# Designing a minibinder against the protease Prp

The target is the ribosomal processing cysteine protease Prp from Eubacterium.

Target sequence: MINAIFVKKSDNIIGFEVSGHSDYSERGTDIYCASVSALVINTINSIEEFTDDEFESFADEEDGILGLNFKSNPSENSRLLVNSLELGLKYISDSCDGKYLKIKYKEV

Starting binder: SNRVTVTFNKGKDSLEERLRKRLELLLALFRGSAEEARRALEALVEAGDMPRALEELRRLAREGVPGQLEFNAAVRVTLAAYERAAQ

Computed backbone of the complex, before any changes:
Amino acid sequence: MINAIFVKKSDNIIGFEVSGHSDYSERGTDIYCASVSALVINTINSIEEFTDDEFESFADEEDGILGLNFKSNPSENSRLLVNSLELGLKYISDSCDGKYLKIKYKEV
Amino acid sequence: SNRVTVTFNKGKDSLEERLRKRLELLLALFRGSAEEARRALEALVEAGDMPRALEELRRLAREGVPGQLEFNAAVRVTLAAYERAAQ
């Protein structure tokens, strides 16, 4: 199971992370892991390319973690890019009825 | 000790520093996967040899590592982002 967590504060997404393993196949050949990783990496790269927002990004192999935290309130463009990630992950989750990917929200 | 955290600040980072930070995240995410391919890239990044690390990243994107779909995808996305930023 891959878990995608969007961290919210006052209706703003201020961070996100994906973690875990889909268990669809071996990690190196897993299409859900590859698809999720590509979307998350592209989103992080897009935030860096298209905005001046300062952020941390983090990764950990043991738990399969990849994520991002904004240092301050995200710009309008960052919000759009994060909403695009959310949409894409929802499509992947729907395609497997939530079997391999679940989307969660954390209010802070 | 296992988690790598990198701060991005586009106004302060050179193009090469942005690539290094992205590679540190990629290598941390795949530390236990694609060991031989990852080890070569990791050694170049640790040595600070970013021209050769970029050459190795291009080779990995072109050739792929058999059976390593997630790593191969991450390599290609990381390289594509760098090459777009370099234009």
């Amino acid at each position: 199971m891959i878990n995608a967590i969007f961290v919210k504060k006052s209706d703003n997404i201020i961070g996100f992370e994906v973690s875990g393993h889909s268990d669809y196949s071996e990690r190196g050949t897993d299409i859900y892991c590859a698809s999720v990783s590509a979307l998350v990496i592209n989103t992080i790269n897009s935030i860096e390319e298209f905005t001046d927002d300062e952020f941390e990004s983090f990764a950990d192999e043991e738990d399969g973690i990849l994520g991002l935290n904004f240092k301050s309130n995200p710009s309008e463009n960052s919000r759009l890019l994060v909403n695009s990630l959310e949409l894409g992950l929802k499509y992947i989750s729907d395609s497997c009825d939530g079997k391999y990917l679940k989307i969660k929200y954390k209010e802070v | 000790s296992n988690r790598v955290t990198v701060t991005f600040n586009k106004g302060k980072d050179s193009l090469e520093e942005r690539l290094r930070k992205r590679l540190e995240l990629l290598l941390a995410l795949f530390r236990g996967s694609a060991e031989e391919a990852r080890r070569a890239l990791e050694a170049l990044v640790e040595a600070g040899d970013m021209p050769r690390a970029l050459e190795e990243l291009r080779r990995l994107a072109r050739e792929g590592v058999p059976g390593q779909l997630e790593f191969n995808a991450a390599v290609r996305v990381t390289l594509a982002a760098y090459e777009r930023a370099a234009q």

All the structures and binding effects we discuss are computed, and none has been measured.

Round 1. We begin with N9→I + R22→T + E70→V. Binder N9 rests against target E54, R22 hydrogen-bonds to target N45 and pairs with E48, and E70 pairs with target R27 and hydrogen-bonds to S37. Computed binding goes down sharply, and we keep the starting design. The variant has no reliable placement on the target. Lost polar contacts are a plausible cause, but we cannot single out one mutation.

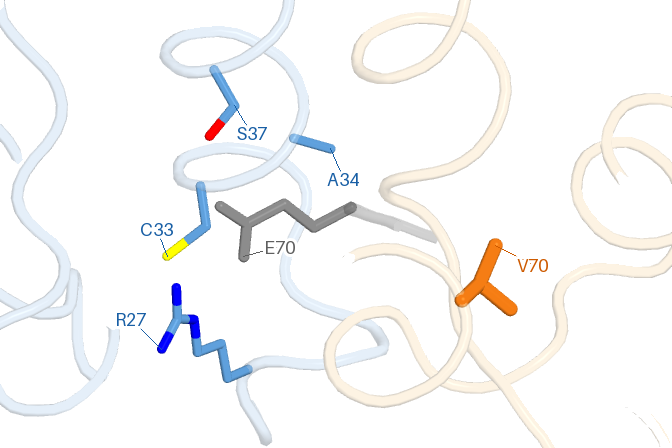
E70→V overlaid on the earlier pose near target R27, C33, A34 and S37, with the old side chain gray, the new one orange and target residues blue. Here and below, any dashes link polar atoms that lie close in one sampled model; a bond that most other predictions lack is treated as absent in the text.

Round 2. Next comes A73→V, in the binder's fourth helix, where alanine makes no lasting target contact. The mutation is predicted to improve binding and is carried forward. Valine reaches target A38, probably filling a small nonpolar gap that a methyl group leaves open.

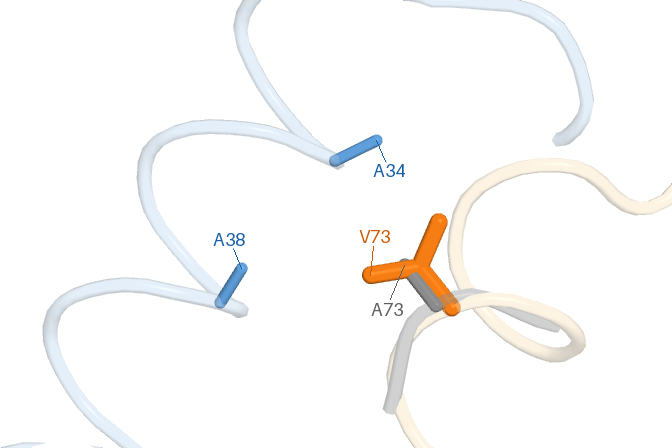
A73→V with target A34 and A38.

Round 3. In the same helix we try E70→F. The glutamate lies against target C33, A34 and S37, hydrogen-bonding to the serine. The predicted effect is strongly negative, with no trustworthy pose. Phenylalanine is bulky and cannot accept that hydrogen bond, and either property could be responsible.

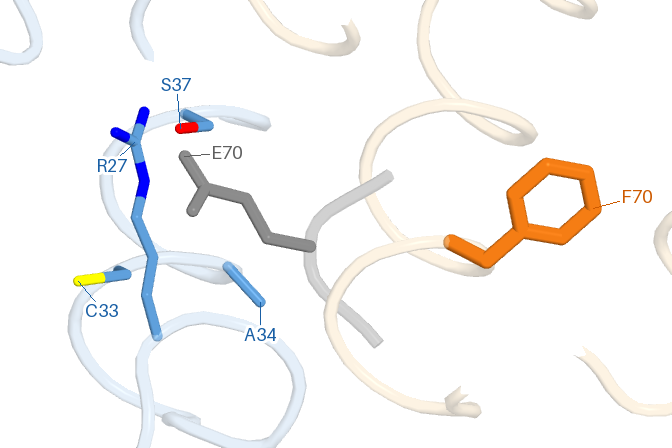
E70→F overlaid on the earlier pose, with target R27, C33, A34 and S37.

Round 4. E70→D shortens that same glutamate, the partner of target S37, by one carbon. Computed binding is essentially unchanged, so E70 stays. Aspartate still touches target C33 and A34 and keeps the bond to S37. This suggests that the carboxylate matters more than the exact length of the side chain.

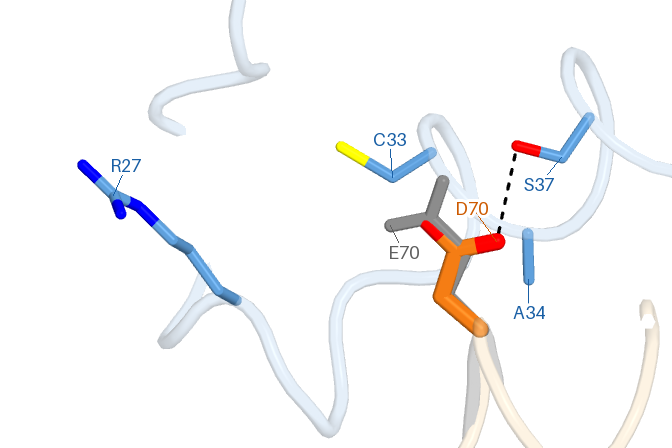
E70→D with target R27, C33, A34 and S37.

Round 5. We move to the binder's first helix for L25→F. The leucine sits on S57 and F58 of a target strand. The variant underperforms badly in silico. The ring reaches further, adding target I44, A59 and L66, and binder L29 now meets I41. However, binder R31 loses target E61, and V73 loses A38. The larger side chain may shift the binder out of its fit.

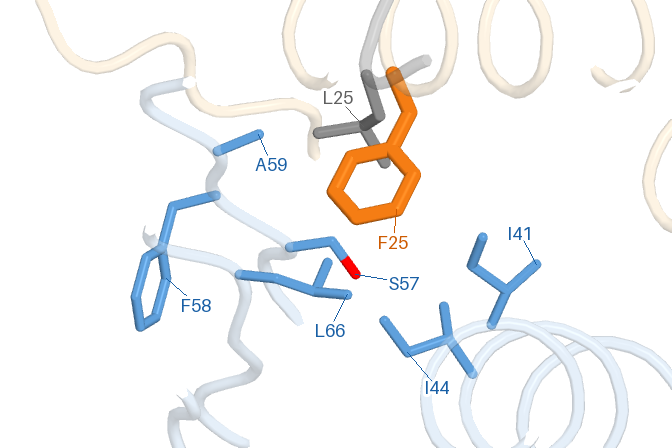
L25→F with target I41, I44, S57, F58, A59 and L66.

Round 6. Q68→D changes a binder loop residue that only grazes target G28. This is expected to reduce affinity substantially, and we leave it behind. The aspartate has no persistent target contact, and losing so faint a touch does not explain the drop.

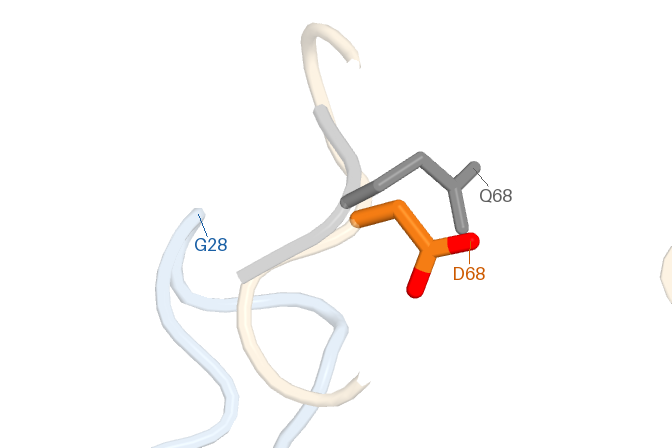
Q68→D with target G28.

Round 7. Now we take V4→F + R18→Q + V77→L. Binder V4, in the first strand, forms a backbone hydrogen bond with target A59. R18 makes salt bridges to target E48 and E49, and V77 touches target I41. Computed binding goes up, and this becomes the best design so far. F4 keeps the backbone bond, while Q18 gives up the salt bridges and just brushes E48. L77 spans target A38 and I41 and makes a backbone hydrogen bond to N45. Elsewhere, binder R3, L25 and L29 pick up target I65, L66 and R27, respectively. Fuller nonpolar packing may be the reason, though no single mutation can take the credit.

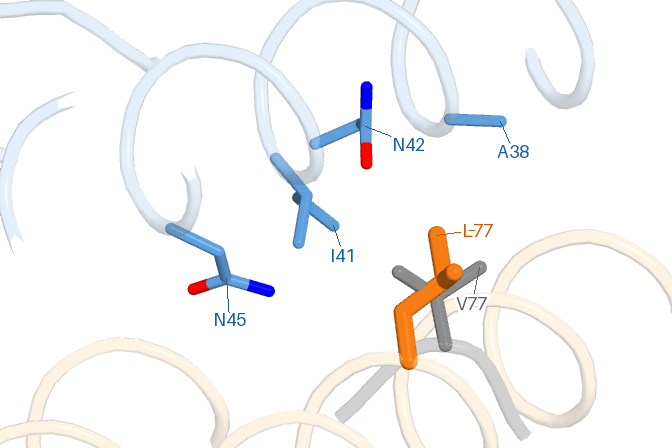
V77→L with target A38, I41, N42 and N45.

Round 8. E56→L alters the binder's third helix, at a glutamate with no regular target contact. It is predicted to impair binding and is dropped. Leucine makes no steady contact either, so the interface offers no explanation.

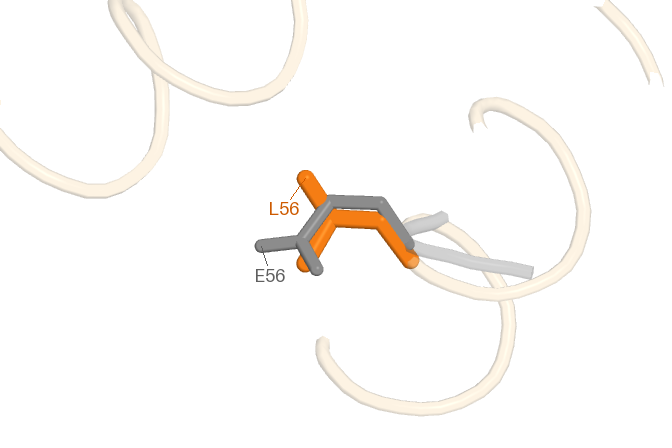
E56→L, with no target residue close enough to be drawn.

Round 9. The mutations are T7→D + Q18→N + G67→T. Binder T7 lies against target E54, Q18 skims E48, and G67 skims G28 and T29. The predicted effect is negative, and we keep none of them. D7 gains a salt bridge to target K71 but also sits near the like charge of target E56. N18 and T67 remain marginal contacts, while binder L25 loses target L66 and R84 loses E49. Repulsion may offset the new bridge, although this round does not isolate it.

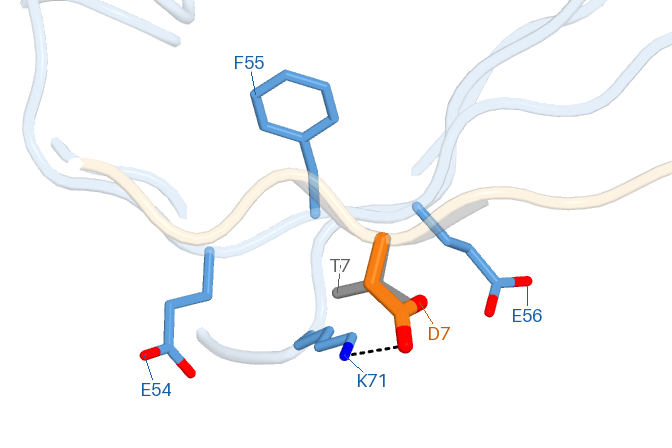
T7→D with target E54, F55, E56 and K71.

Round 10. R22→V replaces the first-helix arginine that bonds to target N45 and pairs with E48. Computed binding falls steeply, and no convincing complex emerges. Valine is short and nonpolar, so it presumably supplies neither interaction.

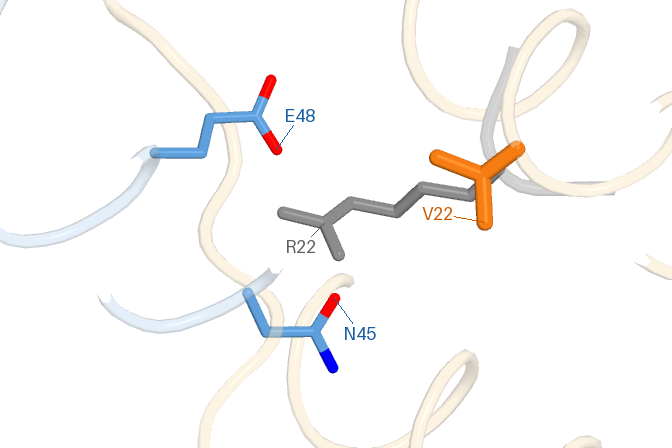
R22→V overlaid on the earlier pose, with target N45 and E48.

Round 11. Consider S1→A + L25→Y + E70→M. Binder S1 hydrogen-bonds to target D63, and L25 nestles against target S57, F58, A59 and L66. E70 engages target R27 and S37 while lying on C33 and A34. The combination is expected to reduce affinity greatly, and its pose is uncertain. A ring at 25 and the loss of the carboxylate at 70 both echo earlier setbacks, but their shares cannot be separated.

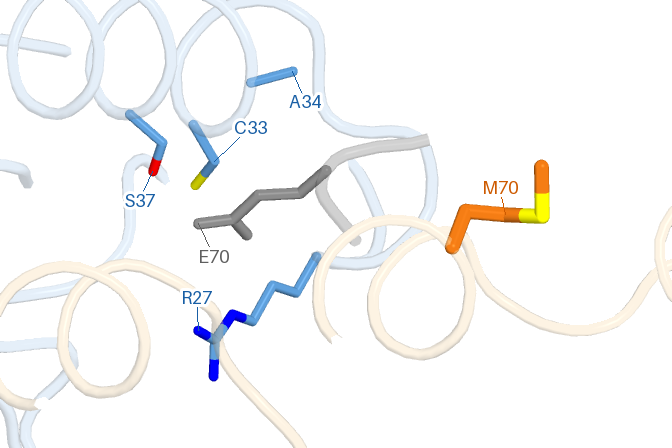
E70→M overlaid on the earlier pose, with target R27, C33, A34 and S37.

Round 12. V73→A returns the binder residue that touches target A38 to its starting identity. The variant underperforms by a wide margin in silico, so valine stays. The A38 contact disappears, and binder L69 also comes away from target A34. Valine thus seems to help seat this stretch of helix.

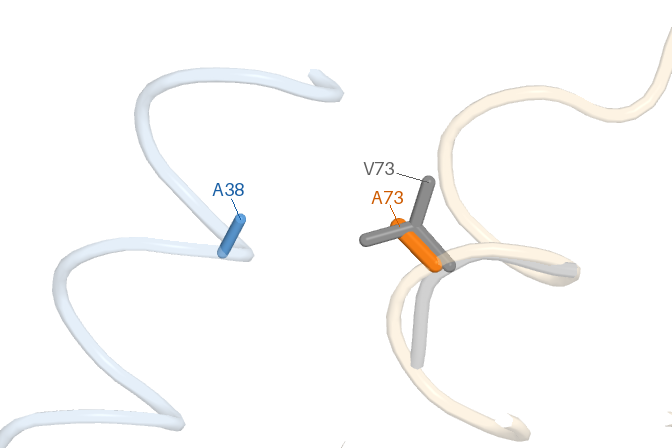
V73→A with target A38.

Round 13. R22→S puts a small polar residue where the binder's arginine meets target N45 and E48. It is predicted to impair binding severely, leaving no dependable pose. Serine can hydrogen-bond, but it probably lacks the reach and charge this site calls for.

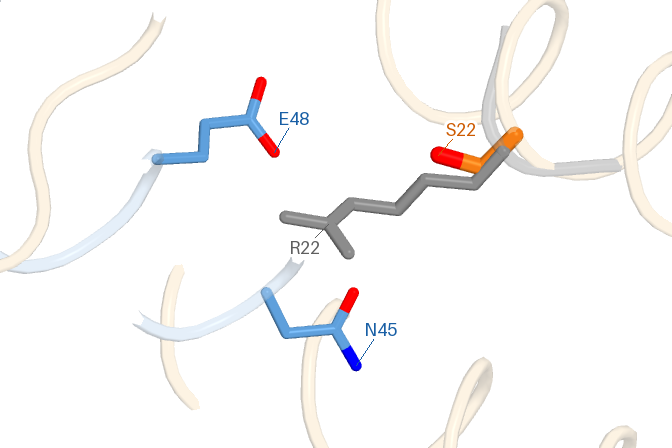
R22→S overlaid on the earlier pose, with target N45 and E48.

Round 14. With R22→H, a polar ring takes the arginine's place beside target N45 and E48. Computed binding goes far down, again without a credible complex. Histidine is shorter and mostly uncharged at neutral pH. Like threonine, valine and serine, it is unlikely to reproduce the salt bridge to E48.

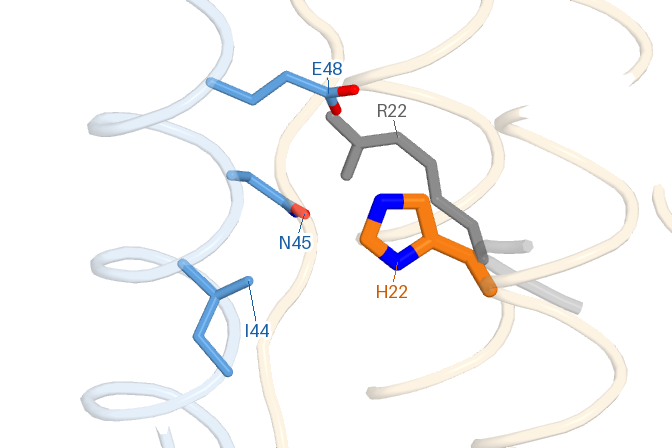
R22→H overlaid on the earlier pose, with target I44, N45 and E48.

Round 15. We try S1→T + R3→Q + L77→R. Binder S1 bonds to target D63, R3 pairs with target E17 and leans on F58 and I65, and L77 covers target A38 and I41. The predicted effect is heavily negative, and the binder cannot be placed with confidence. Forcing a charge onto the nonpolar patch opposite position 77 is one plausible cause, though the other mutations may contribute.

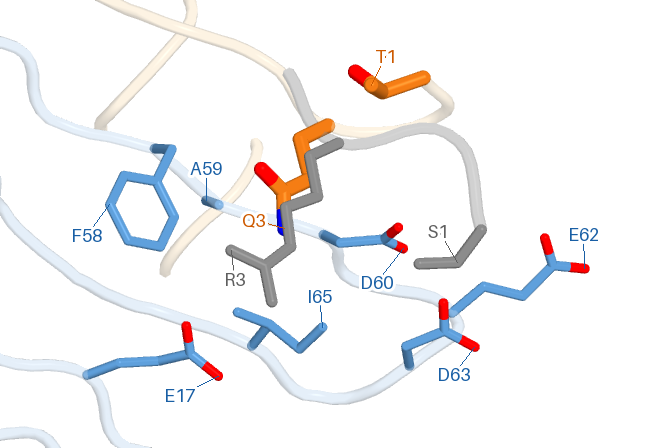
R3→Q and S1→T with target E17, F58, A59, D60, E62, D63 and I65.

Round 16. Here we have R3→Q + L29→T + A74→F. Binder R3 contacts target E17, F58 and I65. L29 rests on target L66 and makes a backbone hydrogen bond to R27, and A74 hardly reaches target I41. The variant underperforms the best design so far in silico. F74 does settle against I41, but Q3 keeps only F58, T29 makes just glancing contacts, and binder A28 loses its backbone bond to target E61. Together, these losses seem to outweigh the gain.

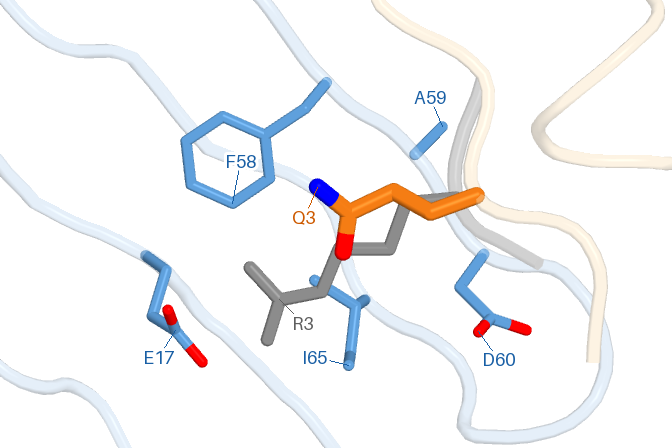
R3→Q with target E17, F58, A59, D60 and I65.

Round 17. Q18→R restores the starting residue in the binder's first helix, where glutamine only brushes target E48. This is expected to enhance affinity, and we keep it. Arginine lies along E48 and regains salt bridges to E48 and E49, which apparently outweigh the loss of binder L77's bond to target N45 and R84's contact with E49. The gain in round 7 therefore probably came from F4, L77 or both, despite the glutamine.

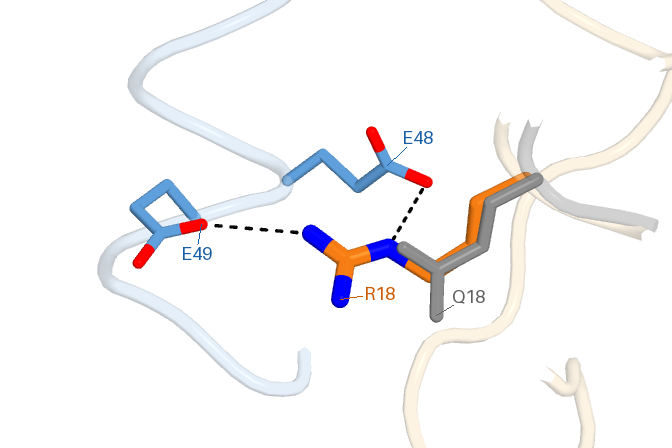
Q18→R with target E48 and E49.

The best design overall is the one from round 17, carrying V4→F + A73→V + V77→L. It has a confidently modelled interface and is predicted to bind far better than the starting design.

Final binder: SNRFTVTFNKGKDSLEERLRKRLELLLALFRGSAEEARRALEALVEAGDMPRALEELRRLAREGVPGQLEFNVAVRLTLAAYERAAQ

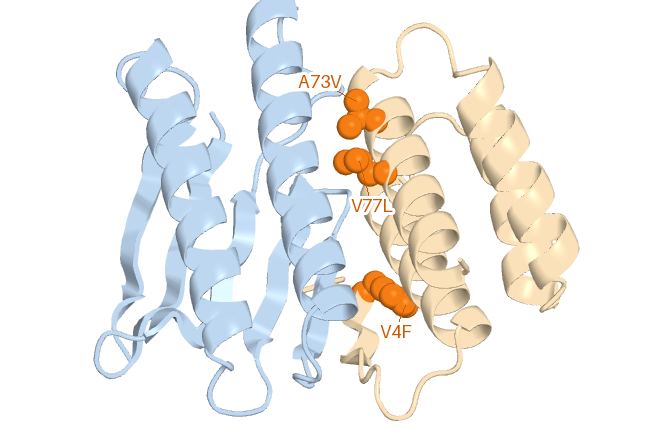
The final complex, with the target pale blue, the binder pale orange and the side chains that differ from the start as orange spheres.

So what does this target want? In the modelled complex, binder positions 4, 6 and 8 pair through their backbones with target A59, S57 and F55. Around that strand, the predictions favor long, positive side chains facing the target's acidic residues: R22 at E48, R18 at E48 and E49, and, less certainly, R3 at E17. At binder position 70 they favor a carboxylate that can bond to target S37, whether glutamate or aspartate.

For nonpolar packing, they favor leucine at binder position 25 against the target strand and valine at 73 against target A38. Leucine at 77, over target A38 and I41, and phenylalanine at 4 are supported only in combination.

The predictions argue against shorter, uncharged residues at binder position 22, rings at 25, nonpolar residues at 70 and alanine at 73. More tentatively, they disfavor a charge at 77 or an acid at 7. They also favor keeping binder Q68 and E56, for reasons the contacts do not reveal.